Reshaping an antibody against aq_268

The starting design is an antibody Fv, modelled against a mostly helical patch of aq_268, a putative helix-turn-helix transcriptional regulator from Aquifex aeolicus. Every structure and outcome here is a computed prediction, not an experimental result.

Target: MIFSDTVRYALIALAYLALNRDRLVKVEEIAKVHKIPRPFLAKVMHELSKRGVVYSVKGPRGGFSLAKEPDKITIWDIIELFGDAYKYEMCLLMPHKCSEFADNPCIVHHKWEELKSQIQDFFKGTTIKDLINIEEKHLFPVSR

Starting design: VH: EVTLKESGPALVKPTQTLTLTCTFSGFSSDTKNVYVGWIRQPPGKALEWLANILGDEILDYNPSLKNRLTISKDTSKNQVVLTMTNMDPVDTATYYCARIDYMGLDVWGQGTMVTVSS VL: DIQMTQSPSSLSASVGDRVTITCLASEDIDDDLAWYQQKPGKAPKLLIYADDLLASGVPSRFSGSGSGTDYTLTISSLQPEDFATYYCQQDDSDSWTFGGGTKVEIK

Here is the predicted structure of the unmutated complex.
């Protein structure tokens, strides 16, 4: 799986907030629409709020909203936020960064570095805005 | 159709460790996304939550039992495992596992009765 | 730990009666409350989640309401299959807690 559940659900939630910028959105609404376990999503939203990606308002009329413009939040920002960036810096065959062993690289090092660079470039160039269709009010791809 | 089934010993002696297994089936494609809770019910008494495993990433434990509980999963066997140490007669109960979804504990196993006595 | 106080502990009612069960949380749980039905010898069944949302396949005679610390389950017209024990549960905190249960019996 390319994303941890944490990153995947964070991206889904942020895309949902981007489609509903006119109001605060509760965790249970996002969880129902996207069939996400509510206790897990609640922890994800709390971390996003703590890190300044969303605003949180308490109470019965509360909920979440984006603290940044959707085109200013990249997939890579969220990967880094949840500590998953190391997965895209690792050597293919060894449990360490390839840069730590420049004198003795993996057999396929040059091909792997090229692929990692392309993957990182995609994530750094893809924003929350790119994940949504505002006119049709859905996430790409459409959740079941 | 999603199903869960608890298995383990029906009888455990005081001080022994209880190991319970929740075997799940009917999950469509991705057992990596296992969200399961354990709940127990002493005979004639209320439900008591024990622990949750939320995918690969979060484990939650009942604080009054935290030092006695370990929850883990074995994705190769479609299983969630609960271990409870230092069993006592007051731990006699029916033990349930249940799926956690956006609604909460929406699919429950049938339960397994565990009696703790010498 | 958030304590859940459920009342009454039991009640007797006739088919067709309106039944109300209450659940008090020791602190604000922000509508993170579920209701379960349990029949003898069976596992609990989820009825209501997030205070007032019906679980799949649950009849509309069941309804939840409340806010803050005070929550209520209502059965608008009791049916023979509704004689059971009912539990509330908060899932607001990292430590989930159930109420003590309310047994609904035939009068």
């Amino acid at each position: 799986m390319i994303f941890s559940d944490t990153v995947r659900y964070a991206l889904i939630a942020l895309a949902y907030l981007a489609l509903n910028r006119d109001r605060l959105v509760k965790v249970e609404e996002i969880a129902k629409v996207h069939k996400i376990p509510r206790p897990f999503l609640a922890k994800v939203m709390h971390e996003l709020s703590k890190r300044g990606v969303v605003y949180s308002v308490k109470g019965p009329r509360g909920g979440f909203s984006l603290a940044k413009e959707p085109d200013k939040i990249t997939i890579w920002d969220i990967i880094e936020l949840f500590g998953d960036a190391y997965k895209y810096e690792m050597c293919l065959l060894m449990p360490h960064k390839c840069s730590e062993f420049a004198d003795n690289p993996c057999i396929v090092h040059h091909k792997w570095e090229e692929l990692k660079s392309q993957i990182q470039d995609f994530f750094k160039g893809t924003t929350i805005k790119d994940l949504i269709n505002i006119e049709e009010k859905h996430l790409f791809p459409v959740s079941r | 159709e999603v199903t869960l089934k608890e298995s383990g010993p029906a009888l455990v002696k005081p001080t022994q460790t209880l190991t319970l297994t929740c075997t799940f089936s009917g999950f469509s494609s991705d057992t990596k996304n296992v969200y399961v809770g354990w709940i127990r019910q002493p005979p004639g008494k209320a439900l008591e939550w024990l622990a949750n495993i939320l995918g690969d990433e979060i484990l939650d434990y009942n604080p009054s039992l935290k030092n006695r509980l370990t929850i883990s999963k074995d994705t190769s066997k479609n299983q969630v495992v609960l271990t409870m140490t230092n069993m006592d007669p007051v731990d006699t109960a029916t033990y349930y596992c249940a799926r956690i979804d956006y609604m909460g504990l929406d699919v429950w196993g049938q339960g397994t009765m565990v009696t703790v006595s010498s | 730990d958030i304590q859940m106080t459920q009342s009454p502990s039991s009640l007797s009612a006739s088919v067709g009666d309106r039944v109300t069960i209450t659940c008090l949380a020791s602190e604000d749980i922000d509508d993170d409350l579920a209701w379960y039905q349990q029949k003898p010898g069976k596992a609990p069944k989820l009825l209501i989640y997030a205070d007032d949302l019906l679980a799949s396949g649950v009849p509309s005679r069941f309804s939840g309401s409340g806010s803050g610390t005070d929550y209520t389950l209502t059965i608008s017209s009791l049916q023979p299959e509704d004689f059971a024990t009912y539990y509330c549960q908060q899932d607001d905190s990292d430590s989930w807690t159930f109420g003590g249960g309310t047994k609904v019996e035939i009068k």

HC and LC mark the binder's heavy and light chains, each numbered sequentially. HC Tyr35, Leu54, Glu57 and Ile58 gather around target Phe40, while HC Ile100 and LC Trp96 rest on target Pro39. LC Asp91 forms a salt bridge with target Arg38, and HC Asp60 and LC Asp94 both pair with target Lys43. Each variant is made from, and compared with, the working design, the best so far.

1. Problem: HC Asp30 and Gly55 make no steady contact. HC Glu57 touches target Phe40 and hydrogen-bonds to Thr6 near Asp5, and LC Trp96 covers target Pro39. What happens to binding with HC D30V/G55K/E57Y and LC W96I? Solution: Predicted binding decreases sharply, leaving no reliable pose. Disturbing two contact residues may explain it, but no swap is isolated.

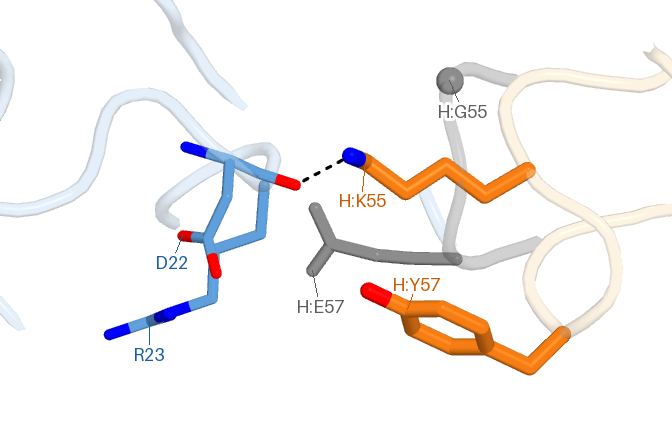
HC E57Y/G55K by target Asp22 and Arg23, with the old binder overlaid on the new pose, old side chains gray, new ones orange and target residues blue. Throughout, dashed lines are the polar contacts of just the one model drawn; the discussion ignores those that don't recur across predictions.

2. Problem: HC Tyr102 lies against target Ala31, Lys32 and Lys35, with a backbone hydrogen bond to Arg38. Does HC Y102E strengthen the hold? Solution: No, predicted binding gets much weaker, and the placement is uncertain. In this setting, an acid near lysines apparently cannot replace the ring's packing.

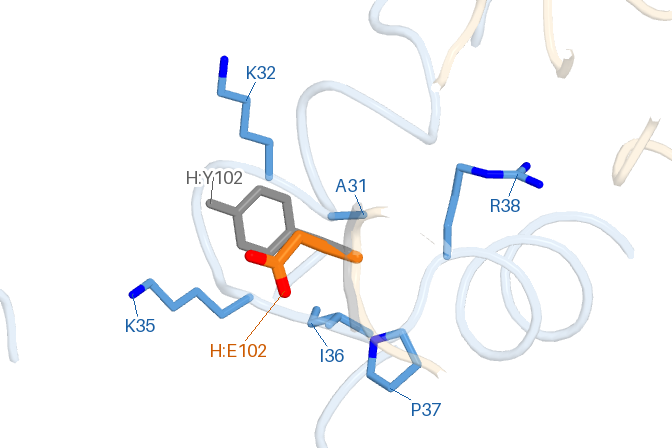
HC Y102E with target Ala31, Lys32, Lys35 and Arg38.

3. Problem: HC Met103 grazes target Arg38, and LC Asp30 brushes target Lys26, Gly59 and Pro60. Tighter or looser after HC M103W and LC D30T? Solution: Far looser in the model, with no dependable pose. Tryptophan's bulk or the lost charge could be responsible.

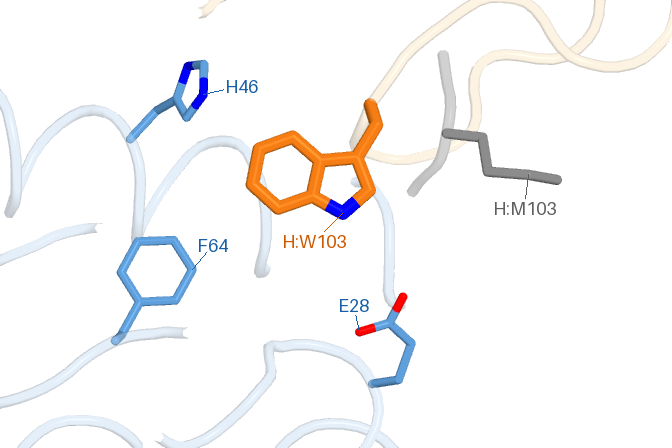
HC M103W with target Glu28, His46 and Phe64, old binder overlaid on the new pose.

4. Problem: HC Glu57 meets target Thr6 and Phe40 near Asp5, and HC Tyr102 leans on target Ala31, Lys32 and Lys35. Could HC E57K/Y102E boost affinity? Solution: No, predicted affinity falls steeply, and no clear pose emerges. Lysine might suit target Asp5, but it does not rescue Y102E.

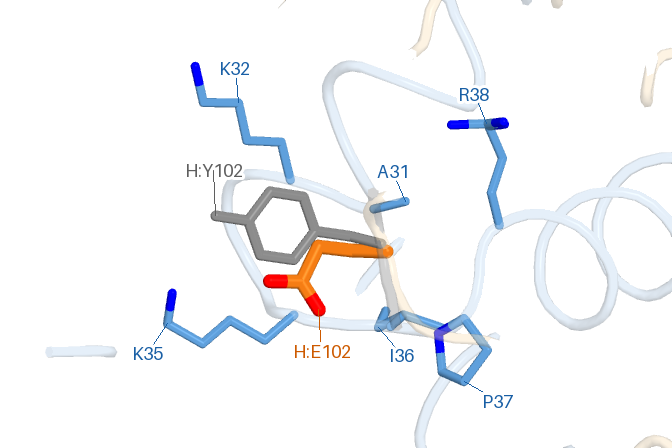
HC Y102E beside target Lys32, Lys35 and Arg38.

5. Problem: HC Leu54 sits against target Phe40 and Lys43. Would you expect HC L54Y to loosen the hold? Solution: No, the predicted hold is about unchanged. The pose shifts, and the tyrosine meets target Pro37 and Phe40. HC Asn33 and Tyr35 gain hydrogen bonds to target Arg8 and Tyr9 respectively, perhaps offset by HC Glu57 losing its contacts.

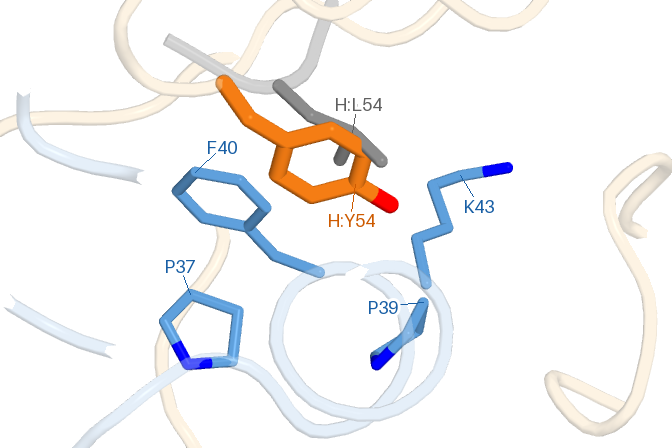
HC L54Y with target Pro37, Pro39, Phe40 and Lys43.

6. Problem: HC Gly55 and Leu59 have no lasting contacts, HC Glu57 meets target Thr6 and Phe40, and LC Trp96 covers target Pro39. Does binding survive HC G55D/E57K/L59K and LC W96F intact? Solution: No, it is predicted to weaken greatly. Without a trustworthy pose, the rearranged charges and the smaller ring are both suspects.

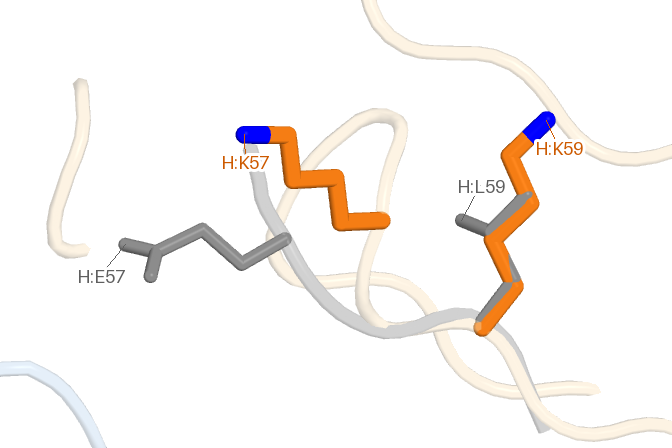
HC E57K/L59K, old binder overlaid on the new pose, with no target residue near enough to draw.

7. Problem: HC Leu54 touches target Phe40 and Lys43, and HC Tyr102 contacts target Ala31, Lys32, Lys35 and Arg38. What happens to binding with HC L54Y/Y102E? Solution: Predicted binding stays roughly put. In a shifted pose, HC Tyr54 keeps leucine's partners, while HC Glu102 touches target Pro39 and forms a salt bridge with Arg38. Compared with variant 2, L54Y compensates for Y102E, possibly by supporting a pose that gives the acid a partner.

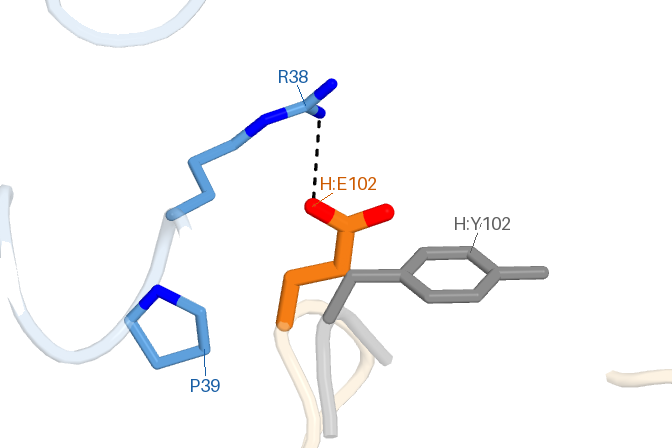
HC Y102E with target Arg38 and Pro39, old binder overlaid on the new pose.

8. Problem: HC Gly55 has no steady partner, and LC Asp32 sits near the like-charged target Glu28. Does HC G55E with LC D32N strengthen the hold? Solution: No, modelled binding stays roughly where it was. HC Glu55 hydrogen-bonds to target Thr6 and the Asp5 backbone, and LC Asn32 to target Arg38. HC Glu57 loses its contacts, so one glutamate may simply be replacing another.

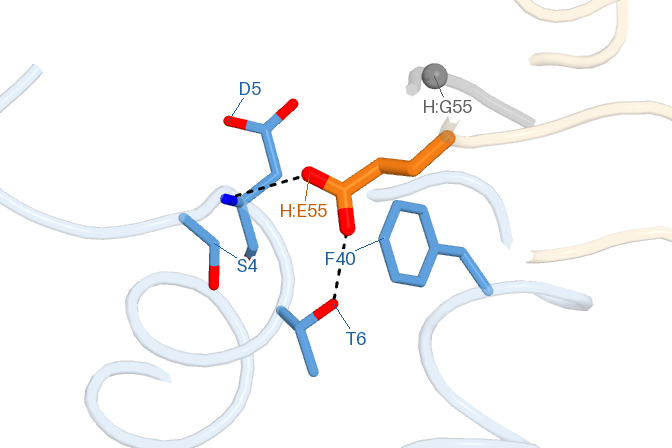
HC G55E with target Ser4, Asp5, Thr6 and Phe40.

9. Problem: HC Asn33 just reaches target Asp5, and HC Asp101 skims target Lys35 through Arg38. Tighter or looser after HC N33H/D101W? Solution: Much looser by prediction, with no convincing pose. Light contact may not mean room for larger rings.

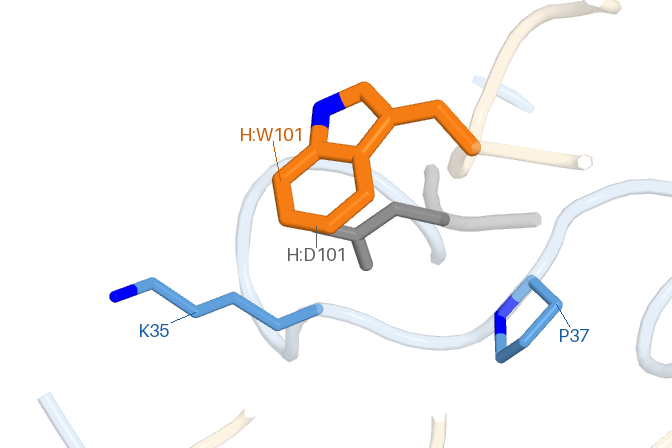
HC D101W with target Lys35 and Pro37.

10. Problem: HC Leu54 meets target Phe40 and Lys43, HC Tyr102 rests on target Ala31, Lys32 and Lys35, HC Met103 grazes target Arg38, and LC Leu53 has no steady partner. Could HC L54Y/Y102E/M103E with LC L53N boost affinity? Solution: No, computed affinity drops heavily, and the pose is unresolved. Variant 7 tolerates the first two swaps, implicating the added polar replacements for methionine and leucine, singly or together.

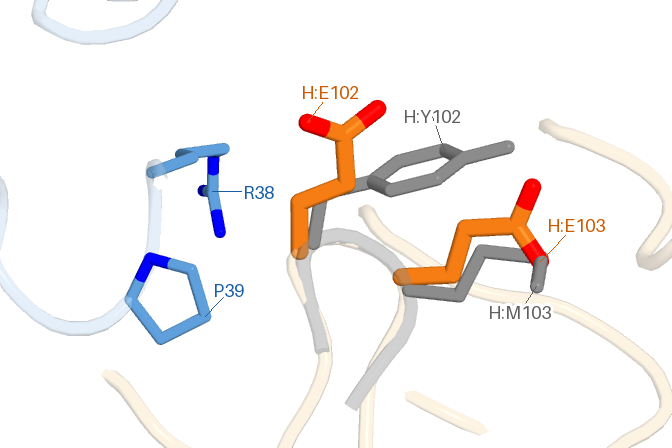
HC Y102E/M103E with target Arg38 and Pro39, old binder overlaid on the new pose.

11. Problem: HC Glu57 hydrogen-bonds to target Thr6, and HC Tyr102 lies along target Ala31, Lys32 and Lys35. Would you expect HC E57Q/Y102N to loosen the hold? Solution: Yes, the modelled hold loosens greatly, with no settled pose. Losing the ring without compensation, as in variant 2, is a plausible cause.

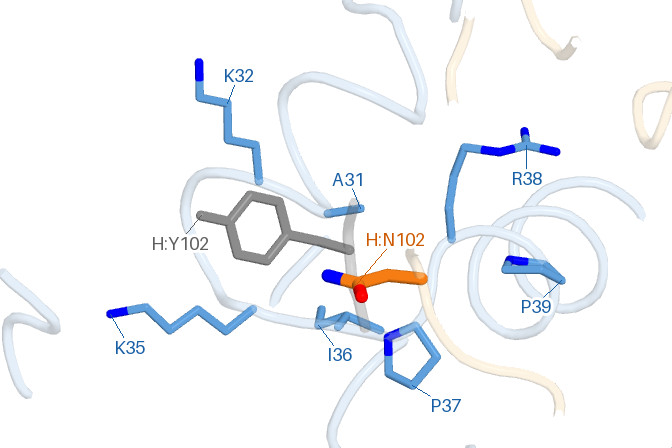
HC Y102N with target Ala31, Lys32 and Lys35 through Pro39.

12. Problem: HC Glu57 contacts target Thr6 and Phe40, close to the negative Asp5. Does binding survive HC E57H intact? Solution: Yes, predicted binding is essentially intact. Histidine makes no steady contact, but HC Asp56 now hydrogen-bonds to the target Asp5 backbone and HC Tyr35 to target Tyr9, which may make up the loss.

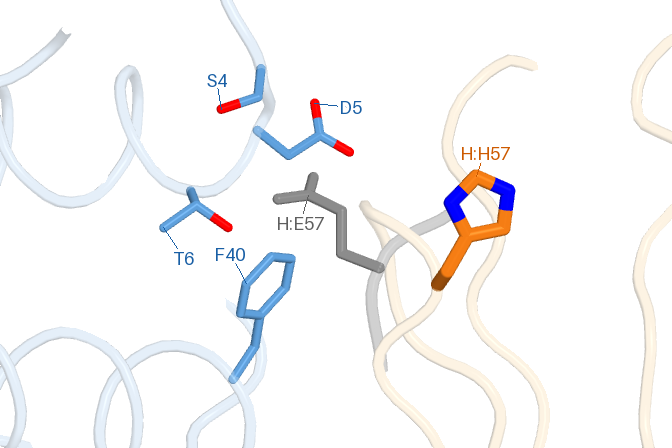
HC E57H with target Ser4, Asp5, Thr6 and Phe40.

13. Problem: LC Asp91 forms a salt bridge with target Arg38. What happens to binding with LC D91Y? Solution: Predicted binding decreases severely, and the binder cannot be placed reliably. This lone swap suggests that a bulky neutral ring is a poor substitute for a small acid beside the arginine.

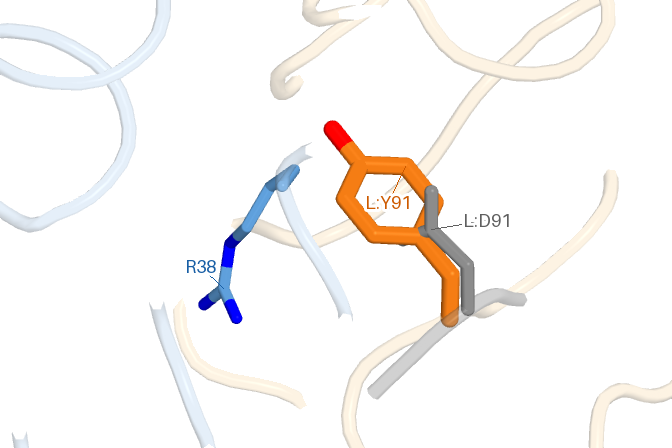
LC D91Y with target Arg38.

14. Problem: The working design is still the starting one. HC Leu54 and Glu57 flank target Phe40, HC Gly55 lacks a partner, and HC Tyr102 covers target Ala31, Lys32 and Lys35. Does HC L54Y/G55E/E57K/Y102E strengthen the hold? Solution: Yes, predicted binding strengthens, and this becomes the working design. The pose shifts, with HC Tyr54 on target Phe40 and HC Glu102 against target Lys35. HC Glu55 touches target Ser4, Asp5 and Phe40, hydrogen-bonding to Thr6 and the backbone of Asp5 and Thr6. HC Lys57 makes no steady contact. Removing that neighboring acid may let HC Glu55 use the site without competition, though no swap earns sole credit.

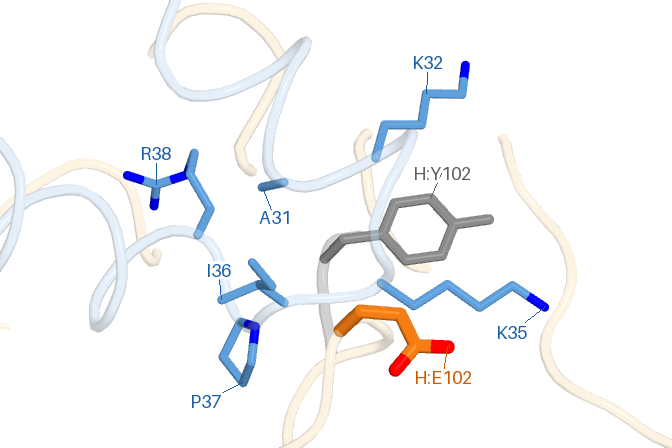
HC Y102E with target Ala31, Lys32 and Lys35 through Arg38.

15. Problem: HC Asp101 now brushes target Pro37, and LC Asp92 lies near target Glu28. Tighter or looser after HC D101T and LC D92K? Solution: Slightly tighter in the model, and both swaps are kept. HC Thr101 still only brushes target Pro37, while LC Lys92 lightly touches target Glu28 and Arg38. Reduced repulsion is plausible, but the swaps are not tested separately.

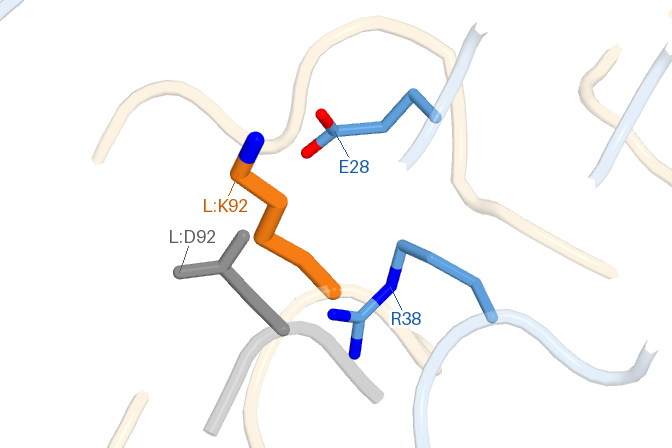
LC D92K with target Glu28 and Arg38.

16. Problem: HC Lys32 rests against target Met1. Could HC K32T boost affinity? Solution: Yes, a slight boost is predicted, and the swap carries forward. Threonine has no steady partner, so the contacts do not explain the gain.

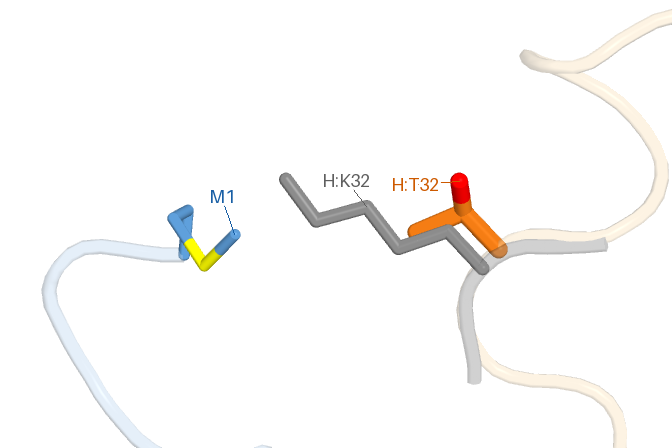
HC K32T with target Met1.

17. Problem: LC Asp32 now forms a salt bridge with target Arg38 while sitting near Glu28. Would you expect LC D32N to loosen the hold? Solution: No, the predicted hold tightens slightly, and the swap is kept. Asparagine lies against target Arg38 and hydrogen-bonds to it, probably preserving a useful contact without repelling Glu28.

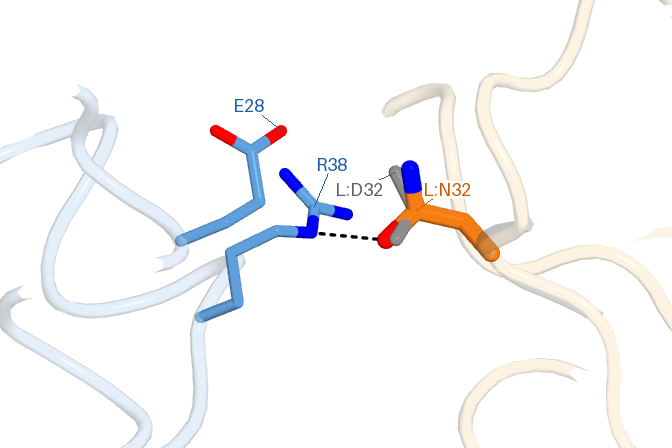
LC D32N with target Glu28 and Arg38.

18. Problem: LC Asn32 touches and hydrogen-bonds to target Arg38. Does binding survive LC N32Y intact? Solution: Yes, computed binding is about level, so the working design keeps asparagine. The ring lies against target Glu28 and Arg38, perhaps balancing the lost hydrogen bond and the lost salt bridge between LC Asp94 and target Lys43.

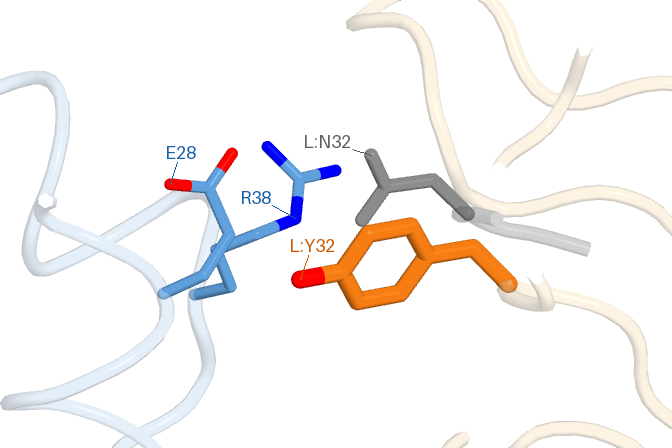
LC N32Y with target Glu28 and Arg38.

The best design is variant 17, carrying HC K32T/L54Y/G55E/E57K/D101T/Y102E and LC D32N/D92K. It is predicted to bind far better than the start, with moderate confidence in the modelled interface.

Final design: VH: EVTLKESGPALVKPTQTLTLTCTFSGFSSDTTNVYVGWIRQPPGKALEWLANIYEDKILDYNPSLKNRLTISKDTSKNQVVLTMTNMDPVDTATYYCARITEMGLDVWGQGTMVTVSS VL: DIQMTQSPSSLSASVGDRVTITCLASEDIDDNLAWYQQKPGKAPKLLIYADDLLASGVPSRFSGSGSGTDYTLTISSLQPEDFATYYCQQDKSDSWTFGGGTKVEIK

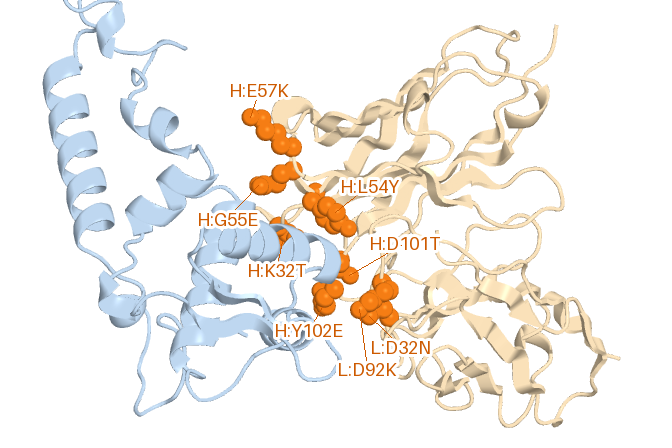
The whole final complex, target pale blue and binder pale orange, with side chains that differ from the start as orange spheres.

The predictions favor aromatic and hydrophobic side chains over target Pro37, Pro39 and Phe40, supplied by HC Tyr35, Tyr54 and Ile58 and LC Trp96. They also favor hydrogen-bonding partners for target Asp5, Thr6 and Tyr9, supplied by HC Asn33, Tyr35 and Glu55. Target Lys43 takes the acids HC Asp60 and LC Asp94. Target Arg38 takes hydrogen bonds from LC Asn32 and the backbones of LC Asp91 and Lys92, and with target Glu28 nearby, a neutral residue at LC 32 fares slightly better than an acid.

The predictions argue against a bulky ring at LC 91, and against removing HC Tyr102 without a supporting swap such as HC L54Y. Replacing LC Trp96 or HC Met103, or putting tryptophan at HC 101, also looks risky, though those swaps appear only in combination.